The target is the bleomycin resistance protein from Rhodospirillales.

Target sequence: MARILSLRAELPSPDLDLSLPFYERLGFQVEGRHGDGFALLEREGWILHLWRTDDPALCRASSVYLQVDDVDGFHAAALAAGVKPFRGPPADRSWGMREVYYLDPAGCLLKVGQDADEDATDRD

Starting nanobody, numbered sequentially like the target: EVQLVESGGGLVQPGGSLRLSCAASGSISNVVAMAWYRQAPGKGRELVAGIMFGDALHYADSVKGRFTISRDNAKNTLYLQMNSLRPEDTAVYYCAFDFDDEDRERIKTYWGQGTLVTVSS

A model of the two together, with the target as the first chain:
Amino acid sequence: MARILSLRAELPSPDLDLSLPFYERLGFQVEGRHGDGFALLEREGWILHLWRTDDPALCRASSVYLQVDDVDGFHAAALAAGVKPFRGPPADRSWGMREVYYLDPAGCLLKVGQDADEDATDRD
Amino acid sequence: EVQLVESGGGLVQPGGSLRLSCAASGSISNVVAMAWYRQAPGKGRELVAGIMFGDALHYADSVKGRFTISRDNAKNTLYLQMNSLRPEDTAVYYCAFDFDDEDRERIKTYWGQGTLVTVSS
Repeated sequence: MARILSLRAELPSPDLDLSLPFYERLGFQVEGRHGDGFALLEREGWILHLWRTDDPALCRASSVYLQVDDVDGFHAAALAAGVKPFRGPPADRSWGMREVYYLDPAGCLLKVGQDADEDATDRD
Repeated sequence: EVQLVESGGGLVQPGGSLRLSCAASGSISNVVAMAWYRQAPGKGRELVAGIMFGDALHYADSVKGRFTISRDNAKNTLYLQMNSLRPEDTAVYYCAFDFDDEDRERIKTYWGQGTLVTVSS
């Protein structure tokens, strides 16, 4: 049986020079770039692709979820790098996660979250 | 919600200048980004310049050094100053405001009706 070896997010951008600095401020490294059409970003072994599109609606409709071990620490580091959260600082949500959101310059939504403490104790 | 009306387009000779305006009616307190796009006949819509989330300025390579995006918050107006115009800049120019749609967890984009810029000798 074939094994899945990785899963990668692919996010659109109308201009890679618009989007790349945002992810670099969040600690991603640019590991490859093909002209103005494609870029490969990496953080902690996780791969994110950016791809060029003329369709801005795809950018506004796109999202990725980053599950992290410390959402408040992620937020503090983002602020120190000049990246402001979208819709306010980390907060507990009714669905059991503590989350903070970011809007990249293309309009893609980054959701960053961890299990809330009471949900963590209820998981088993 | 928000309605956007572009103005300032027209016919201009190569090397000329135009200033586009985009007036927003309604509240812009939830607007998170503002941009100018253009669409030439038979082509896709391309991003020209933007004031992106966090007030980051962006320009397409084809317009850097010639176009300047700015806004006047007191008048709810976005501007595009276009200098050293070329025939390749001929297009319908659209402003777009990205609005935080809290109910949908998505960004909602409002578009103007467009203003035609023709650069012709």

All structures and effects on binding below are a model's predictions, plausible at best, and none was measured.

The first step, G54D in the nanobody's CDR2, was predicted to bind worse. Gly54 had made no steady contact, and with aspartate the complex could not be modelled reliably. A short, charged side chain may have suited this spot poorly, but no contacts were available to confirm it.

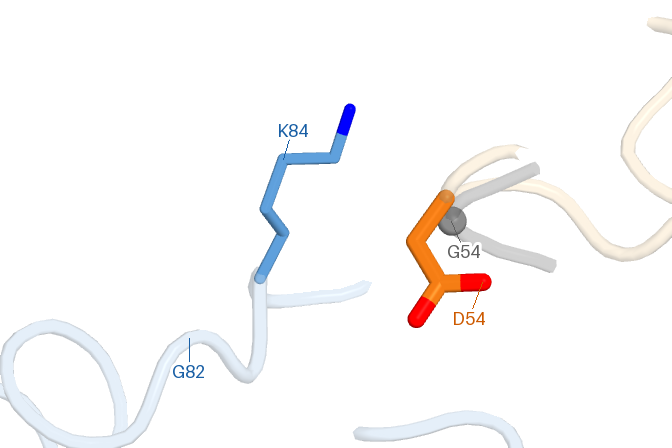
G54D laid onto the earlier pose near target Gly82 and Lys84, with the old side chain gray, the new one orange and target residues blue. Dashes in these pictures mark polar contacts in a single prediction; only those that persist from model to model count as bonds in the text.

The second step paired M52N in CDR2 with D98Y in CDR3, and the predicted effect was strongly negative. Met52 had lain against target Leu18 and Pro105, while Asp98 had formed a salt bridge with target Arg60. The swaps removed a nonpolar side chain and a complementary charge, and either could explain why no dependable binding mode emerged.

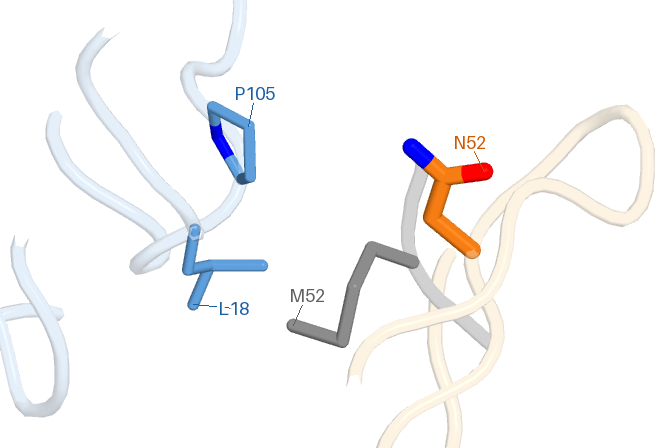
M52N laid onto the earlier pose beside target Leu18 and Pro105.

F53T in CDR2 was far inferior by the score. Phe53 had covered target Pro85, Phe86 and Leu103, whereas the threonine variant had no convincing placement. A small, polar side chain probably could not replace the ring on this hydrophobic surface.

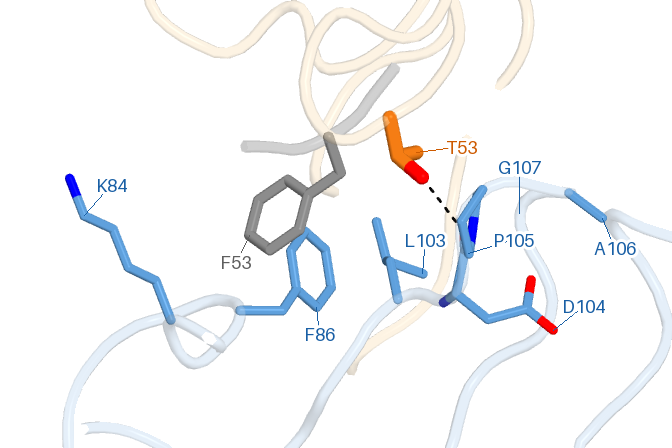
F53T with target Phe86, Leu103 and Pro105.

Still on the starting design, V31I in CDR1 and G54Q were together predicted to bind far better. Position 31 made no steady contact before or after. Gln54, unlike glycine, rested on target Phe22 and hydrogen-bonded to the backbone of target Lys84 and Leu103. The binder's Phe53 shifted from target Pro85 and Phe86 to Arg60 and Pro105, forming a backbone hydrogen bond with the latter, while Met52 left Pro105. The contacts pointed to glutamine, although the swaps were not separated. This became the best design so far.

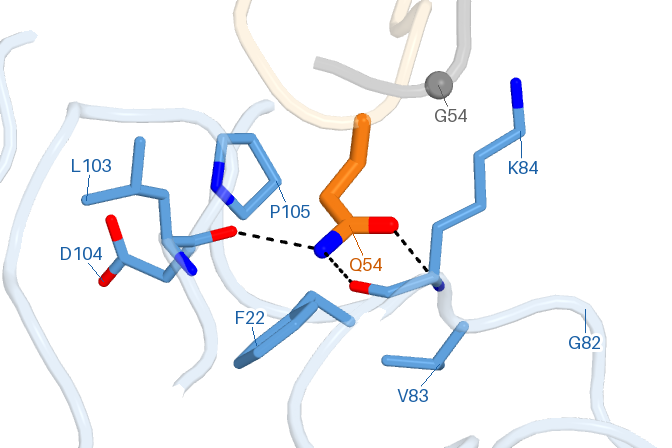
G54Q with target Phe22, Lys84 and Leu103.

F53Y with D100N in CDR3 was predicted to be very damaging. Tyr53 stayed against target Leu103, Pro105, Ala106 and Gly107, but lost the Arg60 contact and the backbone bond to Pro105. Asn100 still touched target Phe86 and Arg87, with a neutral hydrogen bond replacing the salt bridge to Arg87. The added hydroxyl or the missing charge may have been responsible.

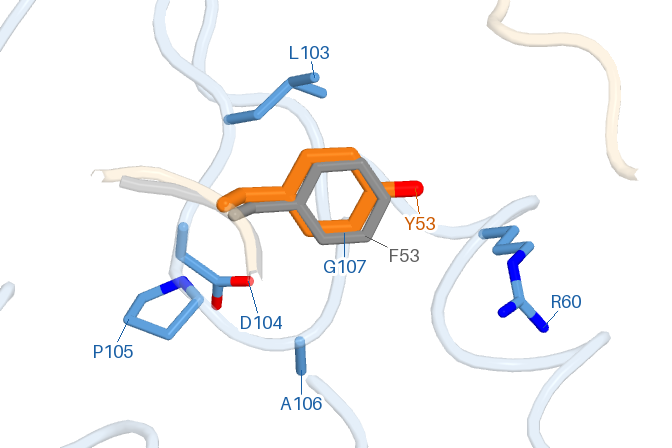
F53Y with target Arg60, Leu103 and Pro105.

The next step combined the reversion Q54G with F99I in CDR3 and was predicted to bind much worse. Neither residue at 99 engaged the target steadily. Glycine gave up all of glutamine's contacts, and the binder also lost Phe53's backbone bond to target Pro105 and Asp55's salt bridge to target Lys84. This suggested that Gln54 anchored the loop, though F99I could have contributed.

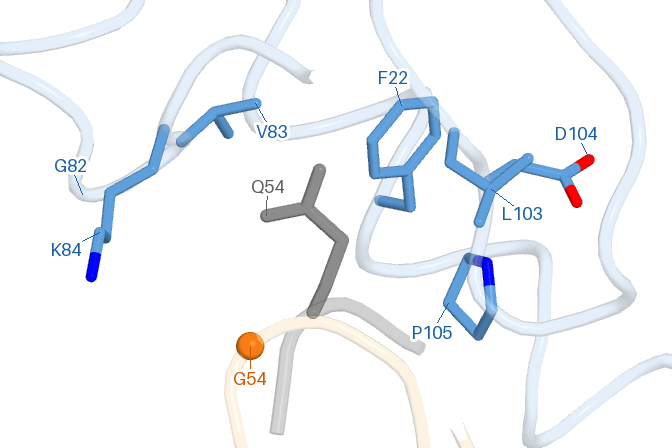
Q54G with target Phe22, Lys84 and Leu103.

For F53P with R106F in CDR3, the predicted effect was sharply negative. Pro53 retained only target Leu103 and Pro105, and lacked the amide hydrogen needed to donate a backbone bond. Arg106 had merely grazed target Arg87, and Phe106 found no steady partner. Elsewhere, the binder's Leu47 left target Pro14 and Asp101 lost its backbone bond to Arg87, suggesting a wider disturbance.

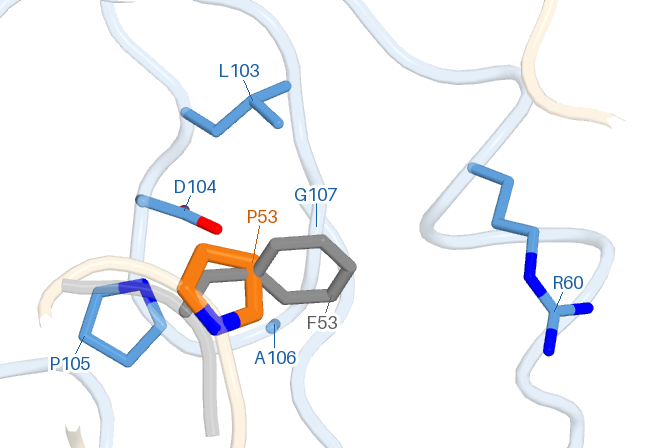
F53P with target Leu103, Pro105, Ala106 and Gly107.

Q54W with D100W was markedly inferior by the score. The model could no longer position the nanobody with confidence. Bulky indoles had replaced both the amide that bonded to the target backbone and the carboxylate paired with target Arg87, so crowding or lost polar contacts were plausible causes.

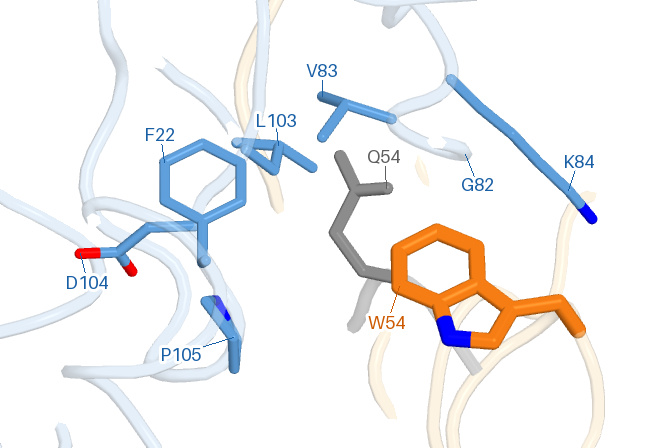
Q54W laid onto the earlier pose among target Phe22, Lys84 and Leu103.

A33S and M34T, both in CDR1, were jointly predicted to be advantageous. Neither original residue had a steady target contact; Ser33 now brushed target Arg60, and Thr34 stayed clear. The binder's Ile107 gained contact with Arg60, while Phe53 lost that contact and its backbone bond to target Pro105, and Asp100 stopped packing against target Arg87. These changes did not clearly explain the gain. Both swaps were carried forward.

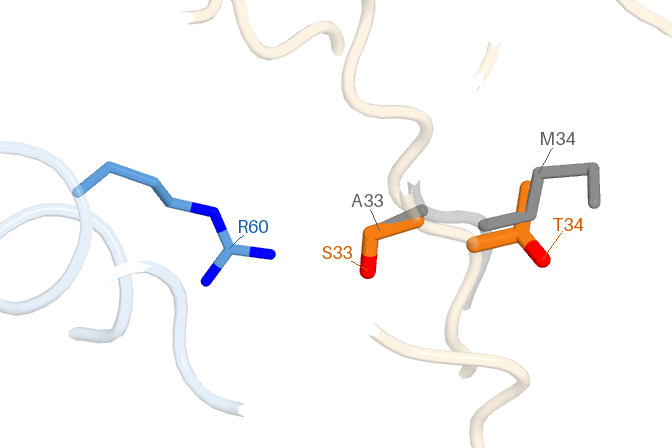
A33S and M34T with target Arg60.

D55P in CDR2 was predicted to bind worse than this new best design. Asp55 had formed a salt bridge with target Lys84, and proline made no steady contact. The lost charge pair was the simplest explanation, although proline may also have constrained the loop.

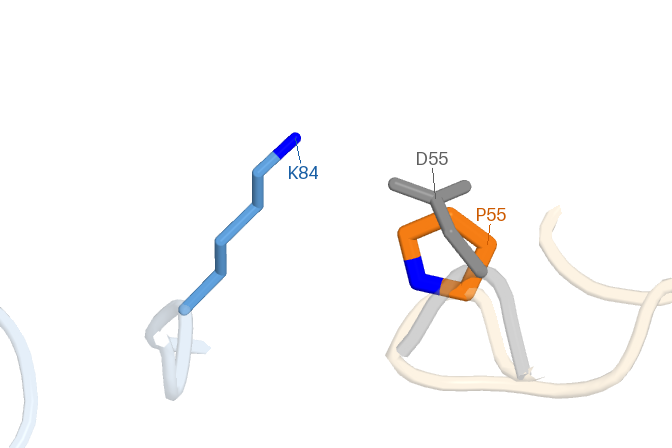
D55P with target Lys84.

Q54P with R104W in CDR3 was predicted to be highly damaging. Trp104 kept arginine's backbone bond to target Arg87 and added packing against target Trp95, Tyr101 and Lys111. Pro54, however, touched only target Lys84, without glutamine's hydrogen bonds, and Phe53 withdrew from target Pro105, Ala106 and Gly107. The new CDR3 contacts apparently did not offset the disruption of CDR2.

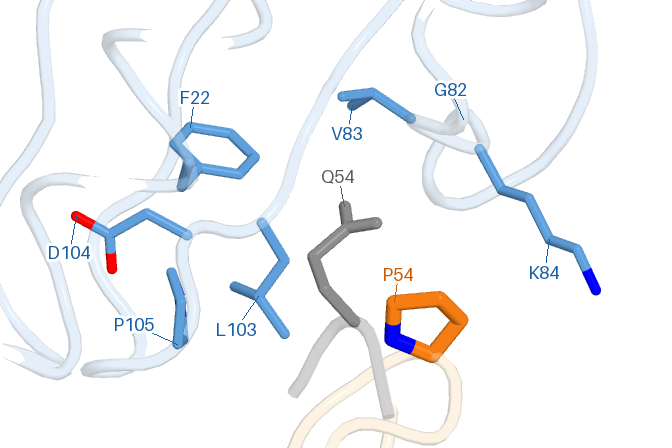
Q54P with target Phe22, Lys84 and Leu103.

H58K in CDR2 with D100I was predicted to bind far worse. His58 had hydrogen-bonded to target Asp15 and lain against Asp15, Asp17 and Leu18; lysine formed a salt bridge with Asp15 but left the other two. Ile100 kept target Phe86 but could not pair with Arg87. The binder's Tyr37, Leu47 and Met52 also lost packing contacts, so the new salt bridge seemed poor compensation.

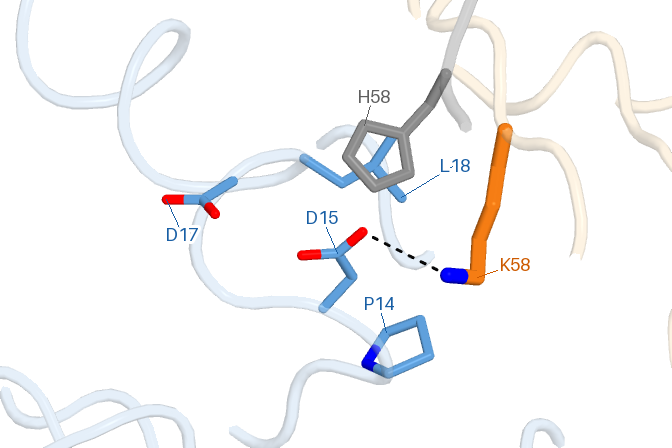
H58K with target Asp15, Asp17 and Leu18.

Q54W returned, now with T109E in CDR3, and was far inferior by the score. Trp54 touched target Phe22, Arg25 and Pro105 but made neither of glutamine's hydrogen bonds, and Phe53 lost target Leu103, Pro105 and Ala106. Glu109 stayed against target Arg60 without threonine's hydrogen bond and, despite its charge, formed no salt bridge. Either swap could have contributed.

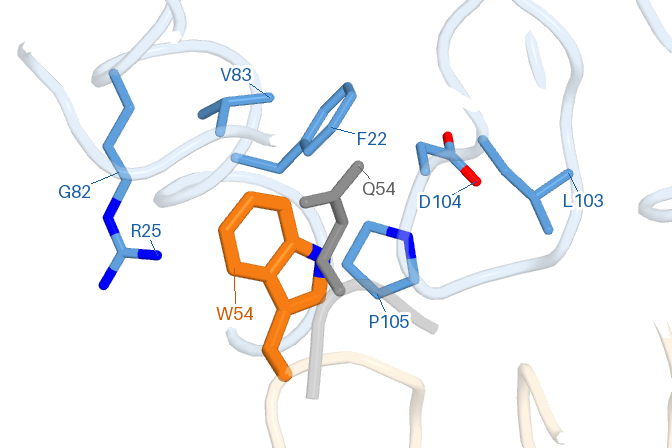
Q54W with target Phe22, Arg25 and Pro105.

The single CDR3 swap I107P had a positive predicted effect. Isoleucine had contacted target Arg60 and Phe86, whereas proline sat against Phe86 and Leu103. Its compact ring may have fitted this nonpolar patch better, or stiffened the loop in a suitable shape. This became the best design so far.

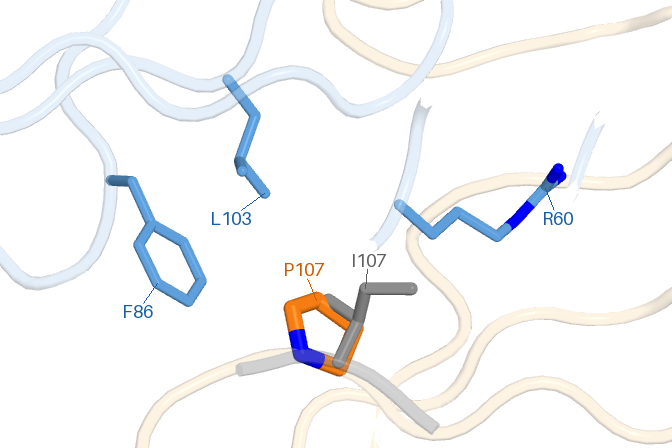
I107P with target Arg60, Phe86 and Leu103.

R106E was predicted to bind worse. By this stage Arg106 hydrogen-bonded to the backbone of target Arg60, Ser62 and Gly107 and lay against target Ala61 and Leu109. Glutamate only skimmed target Arg87, though neighboring Glu105 gained a backbone bond to it. A carboxylate cannot donate hydrogen bonds to backbone carbonyls as arginine does, which probably accounted for the loss.

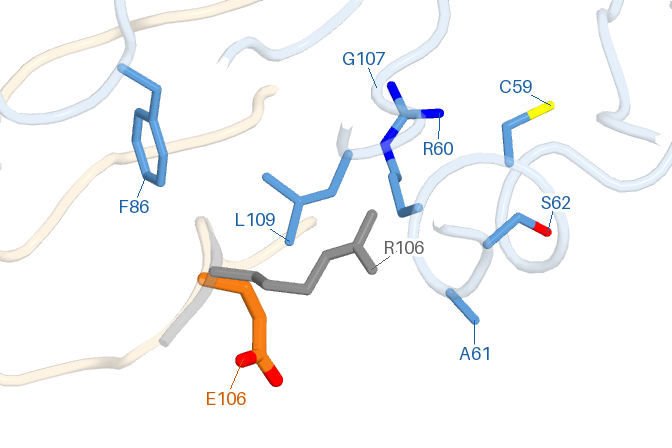
R106E with target Arg60, Ser62 and Gly107.

Q54N was inferior by the score. Asparagine preserved the contact with target Phe22 and both bonds to the Lys84 and Leu103 backbone. The binder's Arg106 traded its backbone bond with target Gly107 for one with Ala61, and both it and Phe53 gained contact with target Arg60. The contacts offered no clear explanation, though the shorter side chain may have required a less favorable fit.

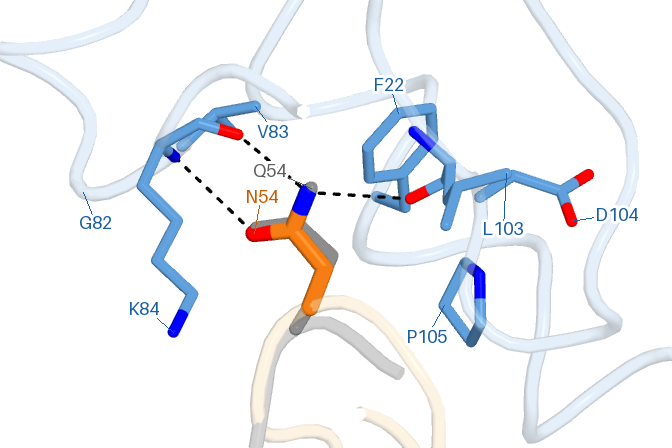
Q54N with target Phe22, Lys84 and Leu103.

The best design overall carried V31I, A33S, M34T, G54Q and I107P. It had a confidently modelled interface and was predicted to bind far better than the starting nanobody.

Final sequence: EVQLVESGGGLVQPGGSLRLSCAASGSISNIVSTAWYRQAPGKGRELVAGIMFQDALHYADSVKGRFTISRDNAKNTLYLQMNSLRPEDTAVYYCAFDFDDEDRERPKTYWGQGTLVTVSS

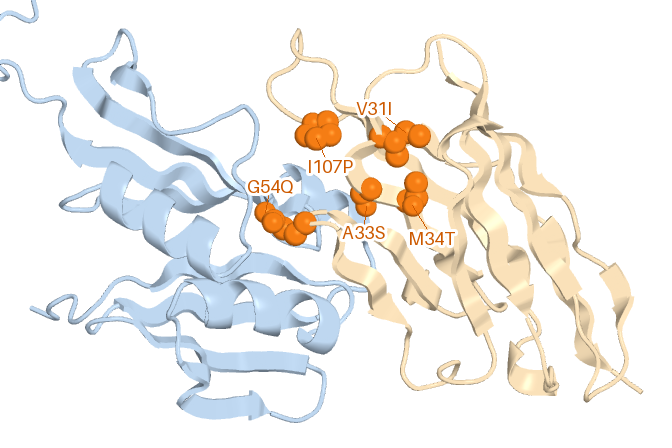
The final complex, with the target pale blue, the binder pale orange and side chains that differ from the start as orange spheres.

For this target, the predictions favored an interface carried by CDR2 and CDR3. In CDR2 they favored phenylalanine at 53 against target Leu103 and Pro105, glutamine at 54 to reach the Lys84 and Leu103 backbone, and aspartate at 55 opposite Lys84. In CDR3 they favored arginine at 106 as a donor to the target backbone, and proline at 107 against target Phe86 and Leu103. Met52 and His58 near target Leu18, Asp98 and Thr109 at target Arg60, and Asp100 at target Arg87 also appeared worth keeping, although each was changed only alongside another swap. The predictions argued against shortening Gln54, putting threonine at 53 or proline at 55, and reversing the charge at 106. With less certainty, they also disfavored proline at 53 or 54, tryptophan at 54, and removing the acids that faced the target's arginines.